# Editing a minibinder against a Saccharothrix CBS domain protein

A lone phenylalanine stood out among the leucines and alanines of the binding site on this target, a CBS domain protein from Saccharothrix. The binder was a 69-residue, three-helix miniprotein. All structures and binding changes described here were predicted by computation, not observed.

Target sequence: MHASDIAVNVPTVTVHDPVAQAVRVMAVSRLPGLIVVDERSRPLMVLPGTQVLRLVVPSAYQEDPALARAVDEPHADRFWLESGDLTVGDCAPRRPVKPVTARADATLLEVAALMARLHSPLVAVVDAGGALLGAVTLERLITSLAVFGATPGDG

Starting binder: SSEEELEEIKEALSDLADLYEFFKEEDPFGAYIGPEAFEAFKKLRERILRALENDDEEELRRFYRIFNH

Computed backbone of the complex, before any changes:
């Protein structure tokens, strides 16, 4: 069982996309994070959902989780107006967020290690040239591990 | 040689078990899988942790074969 066998198609954004659009893509798609790609569909970074939300949520909301939970799909347009025309590239983390990528032939254990060690709920699956083929989500990986790790019952 | 392979197996399975902690603490929006699959994963994790704690080489190699194939 390899990464390509459990990968799913995911929407992507570029560094030129507005931050509000990135938030909407994540919320509508129910993704735990986003894959940022270049013009050749090569992953540049994986942004966890919490990091994407920090880009648009005012500091006061970040200190109070109850207020942060009020920032959902219906409120995304309001934060778009407050953020102006900021792009994903304008708001990208200052610290390097290593691209969390795996080869198509990576094993489930290799993908699990990437997610655990890099604290990423999403792993971009790439071809030999580095172009995005799809992504393994934490949900998809856990589902696959649970199914294939279950011993066929004696009974 | 075989002992080095076993240590790599233990590290890989420990990383797999750590996914449970990441899921509980790093996912504020509750992106959990369905309750059946999540419970199956919890049981699998418990078996892996028990095998690690007891140094159960046979069980550790069995899990590795299943997940790394």
């Amino acid at each position: 069982m390899h990464a390509s066998d459990i990968a799913v198609n995911v929407p992507t954004v570029t560094v030129h996309d507005p931050v509000a659009q990135a938030v909407r893509v994540m919320a509508v798609s129910r993704l735990p994070g986003l894959i940022v790609v270049d013009e050749r569909s090569r992953p540049l970074m994986v942004l966890p959902g919490t990091q994407v939300l920090r880009l648009v949520v005012p500091s006061a909301y970040q200190e109070d989780p109850a207020l942060a939970r009020a920032v959902d799909e219906p409120h995304a347009d309001r934060f778009w107006l407050e953020s102006g025309d900021l792009t994903v590239g304008d708001c990208a983390p200052r610290r390097p967020v290593k691209p969390v990528t795996a080869r198509a032939d990576a094993t489930l254990l290799e993908v699990a290690a990437l997610m655990a060690r890099l604290h990423s709920p999403l792993v971009a699956v790439v071809d030999a040239g580095g172009a995005l083929l799809g992504a393994v989500t934490l949900e998809r990986l856990i589902t696959s591990l649970a199914v294939f790790g279950a011993t066929p019952g004696d009974g | 040689s075989s002992e080095e392979e076993l240590e790599e197996i233990k590290e890989a399975l420990s990383d797999l078990a750590d996914l449970y902690e990441f899921f509980k603490e790093e996912d504020p929006f509750g992106a959990y899988i369905g309750p059946e699959a999540f419970e199956a994963f919890k049981k699998l994790r418990e078996r892996i942790l028990r095998a690690l704690e007891n140094d159960d080489e046979e069980e550790l190699r069995r899990f590795y074969r299943i997940f790394n194939h």

Each trial edited the parent sequence, meaning the best design so far, and only an improvement replaced it. Edited residues belong to the binder, and residues numbered above 100 belong to the target.

## Trial 1: Tryptophan in place of Leu16

Leu16, in the binder's first helix, lay against the target's Leu109 and Leu145. The tryptophan variant was predicted to be strongly affinity-reducing. No reliable binding arrangement emerged, probably because the broad indole ring could not fit where leucine had.

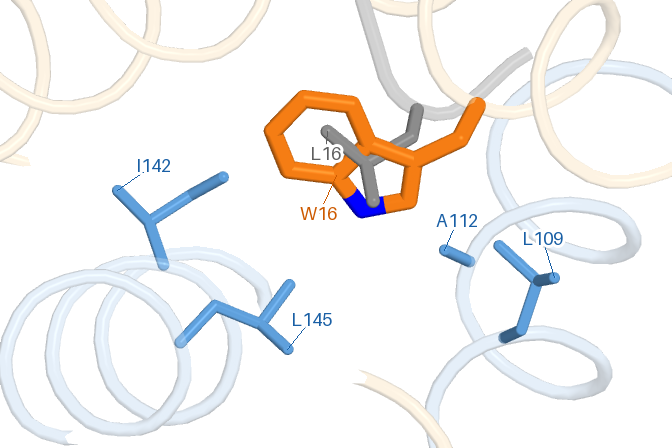
Tryptophan in place of Leu16, with the old side chain gray, the new one orange, and the target's Leu109, Ala112, Ile142 and Leu145 blue. The close-ups each come from a single predicted structure, whose polar contacts are dashed; the discussion ignores those that don't recur across predictions.

## Trial 2: Serine in place of Arg47

Arg47, in the second helix, only grazed the target's Gly149. Relative to the parent sequence, predicted binding persisted essentially unchanged. Serine made no lasting contact, suggesting that the arginine had contributed little in this design.

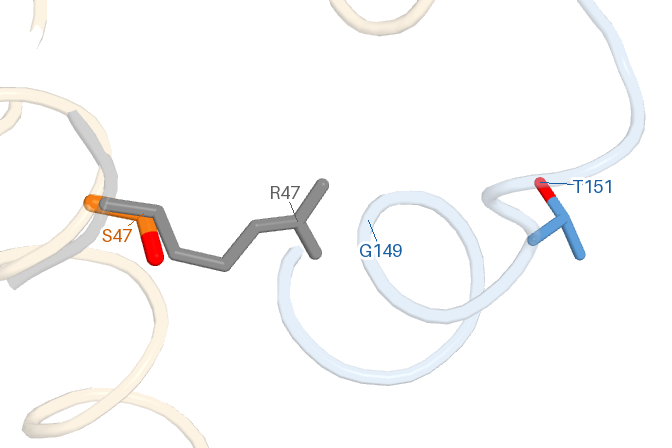
Serine in place of Arg47, beside the target's Gly149 and Thr151.

## Trial 3: Isoleucine in place of Phe41

Phe41, in the second helix, covered the target's Ile142, Leu145 and Ala146. Isoleucine appeared highly unfavorable to predicted binding, and the binder could not be placed with confidence. Although hydrophobic, a shorter, branched side chain probably could not span the same surface.

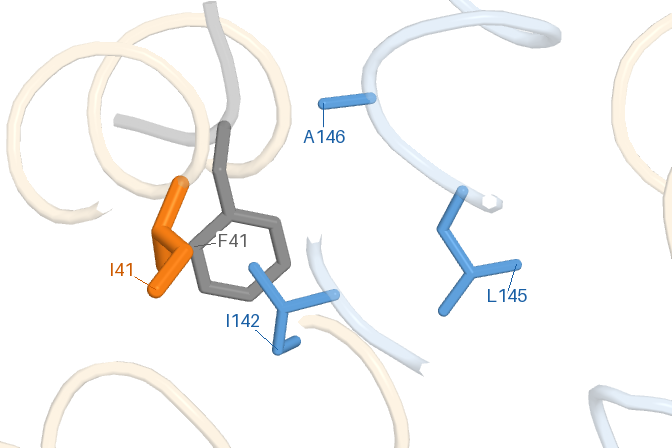
Isoleucine in place of Phe41, with the target's Ile142, Leu145 and Ala146.

## Trial 4: Aspartate in place of Leu19

Leu19, in the first helix, nestled among the target's Ala112, Ala116 and Leu141. Aspartate greatly destabilized the modelled complex, leaving no dependable pose. Burying a carboxylate among nonpolar groups strips away its water without compensation, which was the likely cost here.

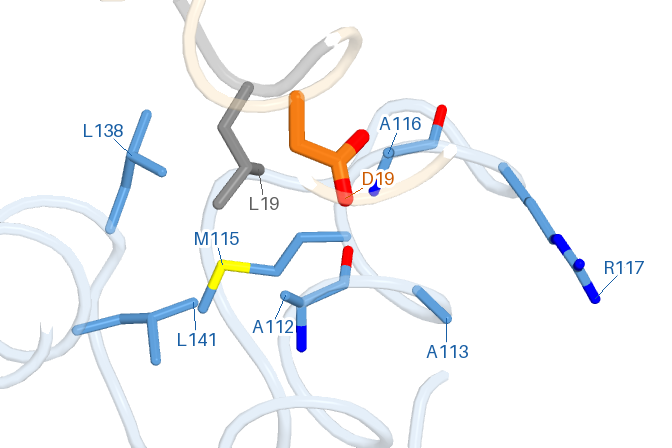
Aspartate in place of Leu19, laid onto the earlier design's pose near the target's Ala112, Ala116 and Leu141.

## Trial 5: Tryptophan in place of Ala12, phenylalanine in place of Leu44

Ala12, in the first helix, brushed the target's Leu109, while Leu44, in the second, rested on Gly149. The double variant was predicted to be sharply affinity-reducing, and its position on the target was unresolved. Either larger side chain might have held the helices off the surface.

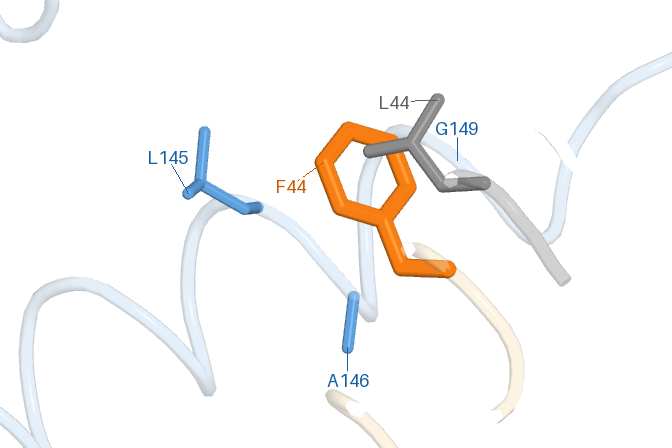
Phenylalanine in place of Leu44, with the target's Leu145, Ala146 and Gly149.

## Trial 6: Valine in place of Ile66

Ile66, in the third helix, leaned on the target's Phe148. With valine, computed binding remained about the same. Valine kept that contact as the binder shifted. The binder's Leu19 and Ile33 reached Leu138, while its Glu11 and Asp15 lost their salt bridges to Arg117, changes that may have offset one another.

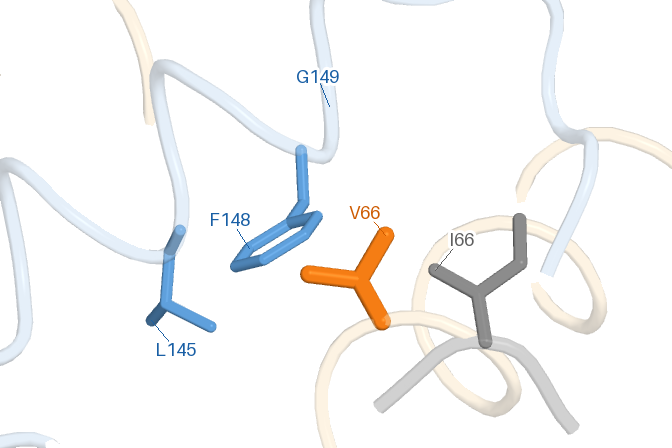
Valine in place of Ile66, with the target's Leu145, Phe148 and Gly149.

## Trial 7: Arginine in place of Asp15, isoleucine in place of Phe67

Asp15, in the first helix, touched the target's Ala113 and formed a salt bridge with Arg117. Phe67, in the third, contacted Leu109, Leu145, Phe148 and Gly149. Together the edits seemed very unfavorable to predicted binding, and no credible pose was found. Repulsion from Arg117, loss of the well-surrounded ring, or both could have been responsible.

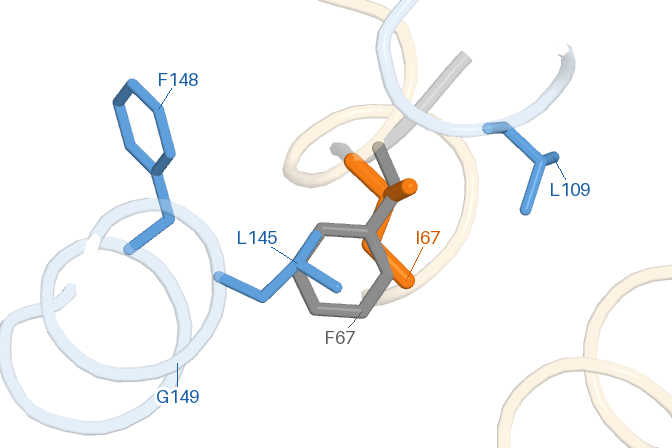
Isoleucine in place of Phe67, among the target's Leu109, Leu145, Phe148 and Gly149.

## Trial 8: Arginine in place of Glu26

Glu26, in the first helix, had no consistent contact with the target. Arginine left the predicted stability of the complex about unchanged. The pose shifted, but arginine found no partner either, so charge here probably mattered little.

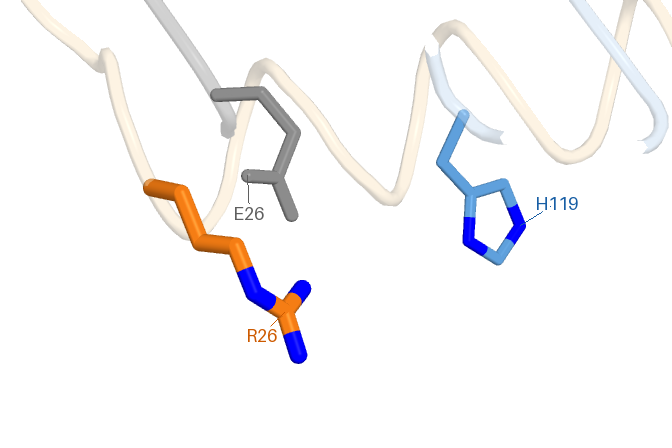
Arginine in place of Glu26, with the target's His119.

## Trial 9: Leucine in place of Ile66

The parent sequence's Ile66 lay against the target's Phe148. The leucine variant was predicted to be affinity-neutral. Leucine also reached Leu145, but the binder moved and the salt bridges to Arg117 were lost. As with valine, the position seemed tolerant of a different aliphatic shape.

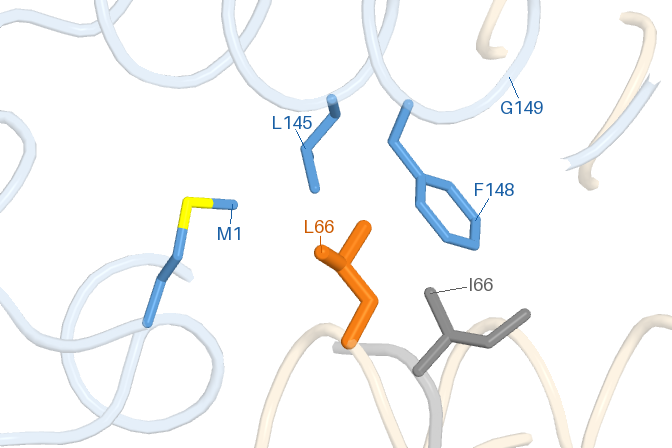
Leucine in place of Ile66, with the target's Met1, Leu145, Phe148 and Gly149.

## Trial 10: Glutamate in place of Tyr64

Tyr64, in the third helix, sat against the target's Leu109. Relative to the parent sequence, predicted binding deteriorated. Glutamate made no sustained contact, and the binder's Phe41 lost touch with Leu145, although its Leu44 reached that residue. A charged side chain was presumably a poor cover for Leu109.

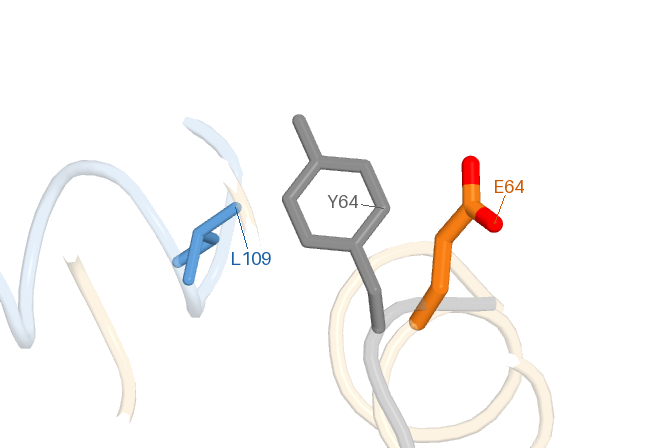
Glutamate in place of Tyr64, beside the target's Leu109.

## Trial 11: Valine in place of Glu26, serine in place of His69

Glu26 had no regular partner on the target, and the terminal His69 formed a backbone hydrogen bond with the target's Met1. The pair proved favorable to predicted binding, and both edits entered the parent sequence.

Val26 lightly touched Leu138, Ser69 grazed the target's Met1 and His2, and the binder's Leu44 gained contact with Leu145. Valine may have suited the nonpolar surroundings, but the new contacts were modest and neither edit could be credited alone.

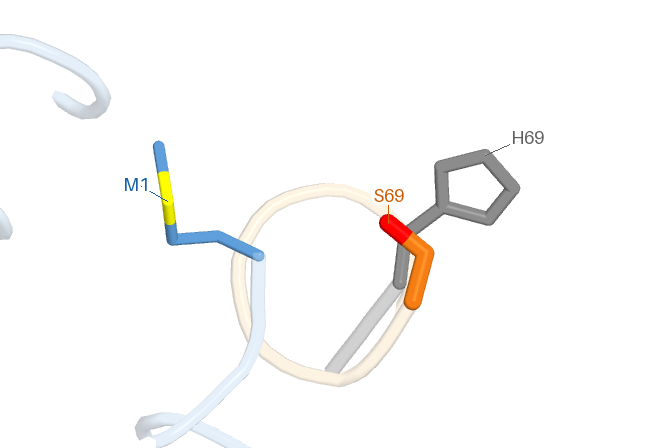
Serine in place of His69, beside the target's Met1.

## Trial 12: Tryptophan in place of Phe23

Phe23, in the first helix, pressed against the target's Leu138 and Ile142. Tryptophan destabilized the modelled complex. It touched Pro121 and Leu138 in a shifted pose, in which the binder's Leu16 left Leu109 and Leu145 and its Leu19 left Ala112. The extra bulk probably levered the helix out of position.

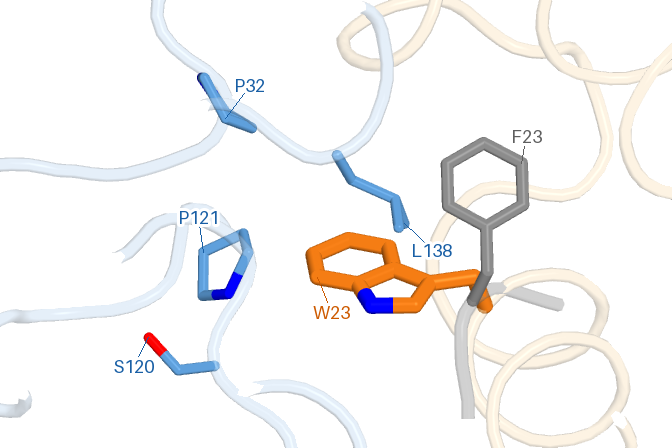
Tryptophan in place of Phe23, with the old binder laid onto the new pose near the target's Pro32, Ser120, Pro121 and Leu138.

## Trial 13: Tyrosine in place of Phe22

Phe22, in the first helix, met the target's loop residues His119, Ser120 and Pro121, as well as Leu138. The tyrosine variant was computed to be roughly affinity-neutral. Tyrosine retained only His119, and the binder shifted, its Phe23 reaching Pro121. Such rearrangements may have compensated for the lost contacts.

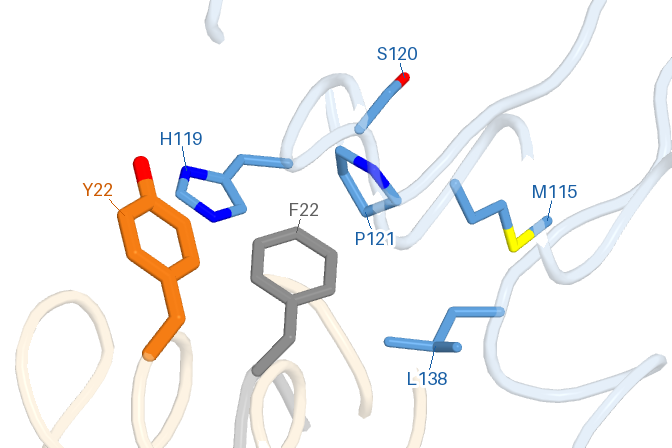
Tyrosine in place of Phe22, with the target's Met115, His119, Ser120, Pro121 and Leu138.

## Trial 14: Leucine in place of Tyr32, glutamate in place of Arg62

The binder's Tyr32, in a loop, skimmed the target's Arg30 and Glu139, while Arg62, in the third helix, skimmed Thr151 and Pro152. Predicted binding stayed much as it was. Leu32 settled against Glu139 and Glu62 had no stable partner. Both positions seemed peripheral, although opposing effects could have cancelled.

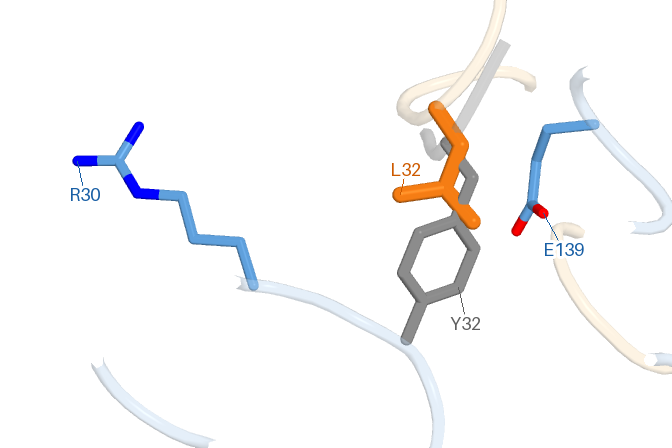
Leucine in place of the binder's Tyr32, with the target's Arg30 and Glu139.

## Trial 15: Alanine in place of Leu19, tyrosine in place of Arg47

Leu19 now contacted the target's Ala112, Met115, Ala116 and Leu141, and Arg47 donated a hydrogen bond to the backbone of Gly149. The combination appeared severely unfavorable to predicted binding and gave no trustworthy pose. Alanine probably left the pocket underfilled, though tyrosine may also have clashed or cost the hydrogen bond.

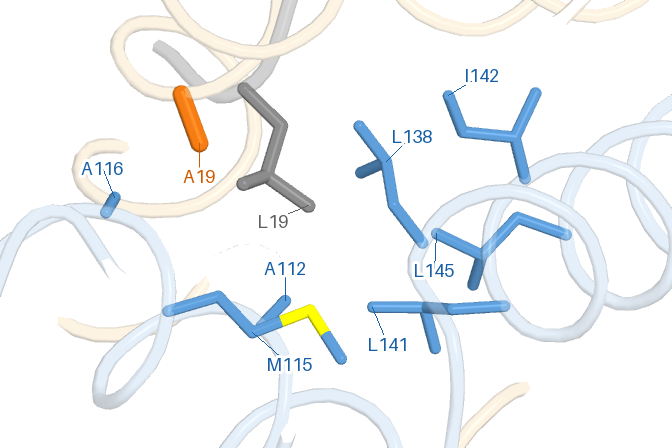
Alanine in place of Leu19, with the target's Ala112, Met115, Ala116 and Leu141.

## Trial 16: Leucine in place of Phe22

Phe22 still lay against the target's His119, Ser120, Pro121 and Leu138. Leucine stabilized the predicted complex and was carried forward.

It kept His119 and Leu138 and reached Met115. The binder's Glu25 gained a hydrogen bond to His119, while its Ile33 lost contact with Ile142. A compact aliphatic side chain seemed to fit beside Met115 better than either aromatic ring had.

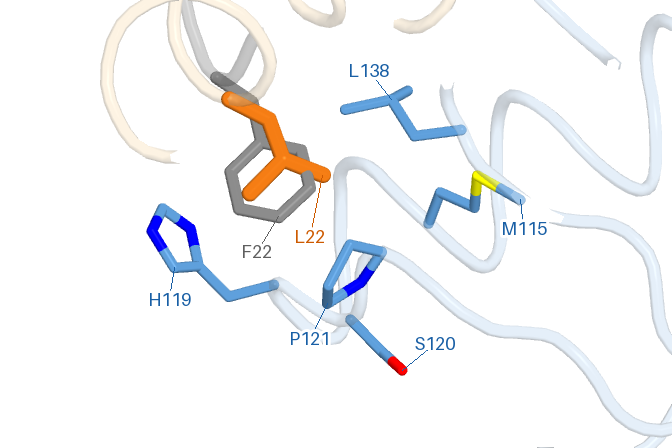
Leucine in place of Phe22, with the target's Met115, His119, Ser120, Pro121 and Leu138.

## Trial 17: Alanine in place of Phe23

In the new parent sequence, Phe23 rested on the target's Leu138 and Ile142. The alanine variant was predicted to be affinity-enhancing and became the parent sequence.

Alanine made only glancing contact with those residues, but the binder's Leu19 reached Leu138, and its Ile33 reached both Leu138 and Ile142. Removing the ring probably let these neighbors close in, consistent with the poorer prediction for the bulkier tryptophan.

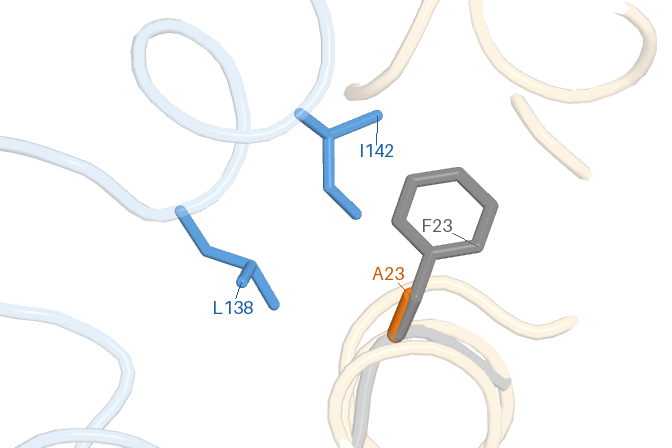
Alanine in place of Phe23, with the target's Leu138 and Ile142.

## Trial 18: Tyrosine in place of Leu19, leucine in place of Ala37

Leu19 was enclosed by the target's Ala112, Met115, Ala116, Leu138 and Leu141, and Ala37, in the second helix, lay against Thr143. Relative to the parent sequence, predicted binding deteriorated steeply, with no convincing pose. Either enlargement could have crowded the interface.

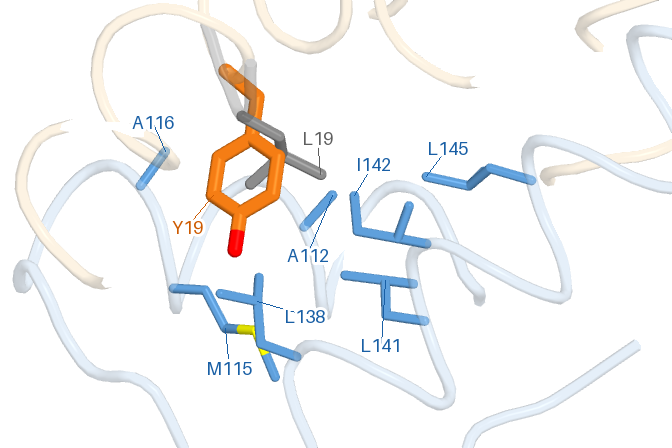
Tyrosine in place of Leu19, among the target's Ala112, Met115, Ala116, Leu138 and Leu141.

## The resulting design

The best design came from trial 17 and carried Leu22, Ala23, Val26 and Ser69. It was predicted to bind far better than the starting binder, with a confidently modelled interface.

Final binder: SSEEELEEIKEALSDLADLYELAKEVDPFGAYIGPEAFEAFKKLRERILRALENDDEEELRRFYRIFNS

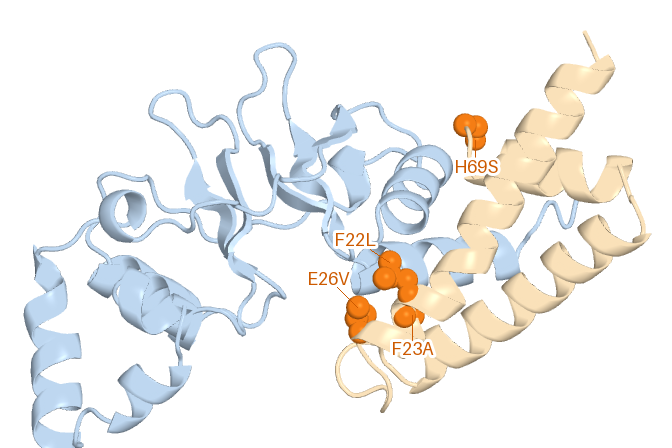
The whole final complex, with the target pale blue, the binder pale orange, and side chains that differ from the start as orange spheres.

## What the predictions favored

The predictions favored closely fitted hydrophobic side chains over the target's helices. The binder's Leu16 covered Leu109 and Leu145, and its Leu19 filled the pocket between Ala112 and Leu141. Aromatic rings suited binder position 41, over Ile142 and Leu145, and position 64, over Leu109. Phe67 also made broad contact, including Phe148, though it was never edited alone.

Near the target's Leu138, smaller residues were preferred: leucine at binder position 22 and alanine at 23, leaving room for the binder's Ile33. Valine at 26 and serine at 69 were supported only as a pair. Position 66 accepted each aliphatic residue tried. Polar contacts completed the final model, with the binder's Asp15 paired to Arg117, Arg47 to the Gly149 backbone and Asn68 to Thr107.

The changes to avoid were tryptophan at binder positions 16 or 23, a negative charge at 19 or 64, and isoleucine at 41. Paired edits also cautioned against resizing Leu19, enlarging Ala12, Ala37 or Leu44, and reversing the charge of Asp15, although their separate effects remained unknown.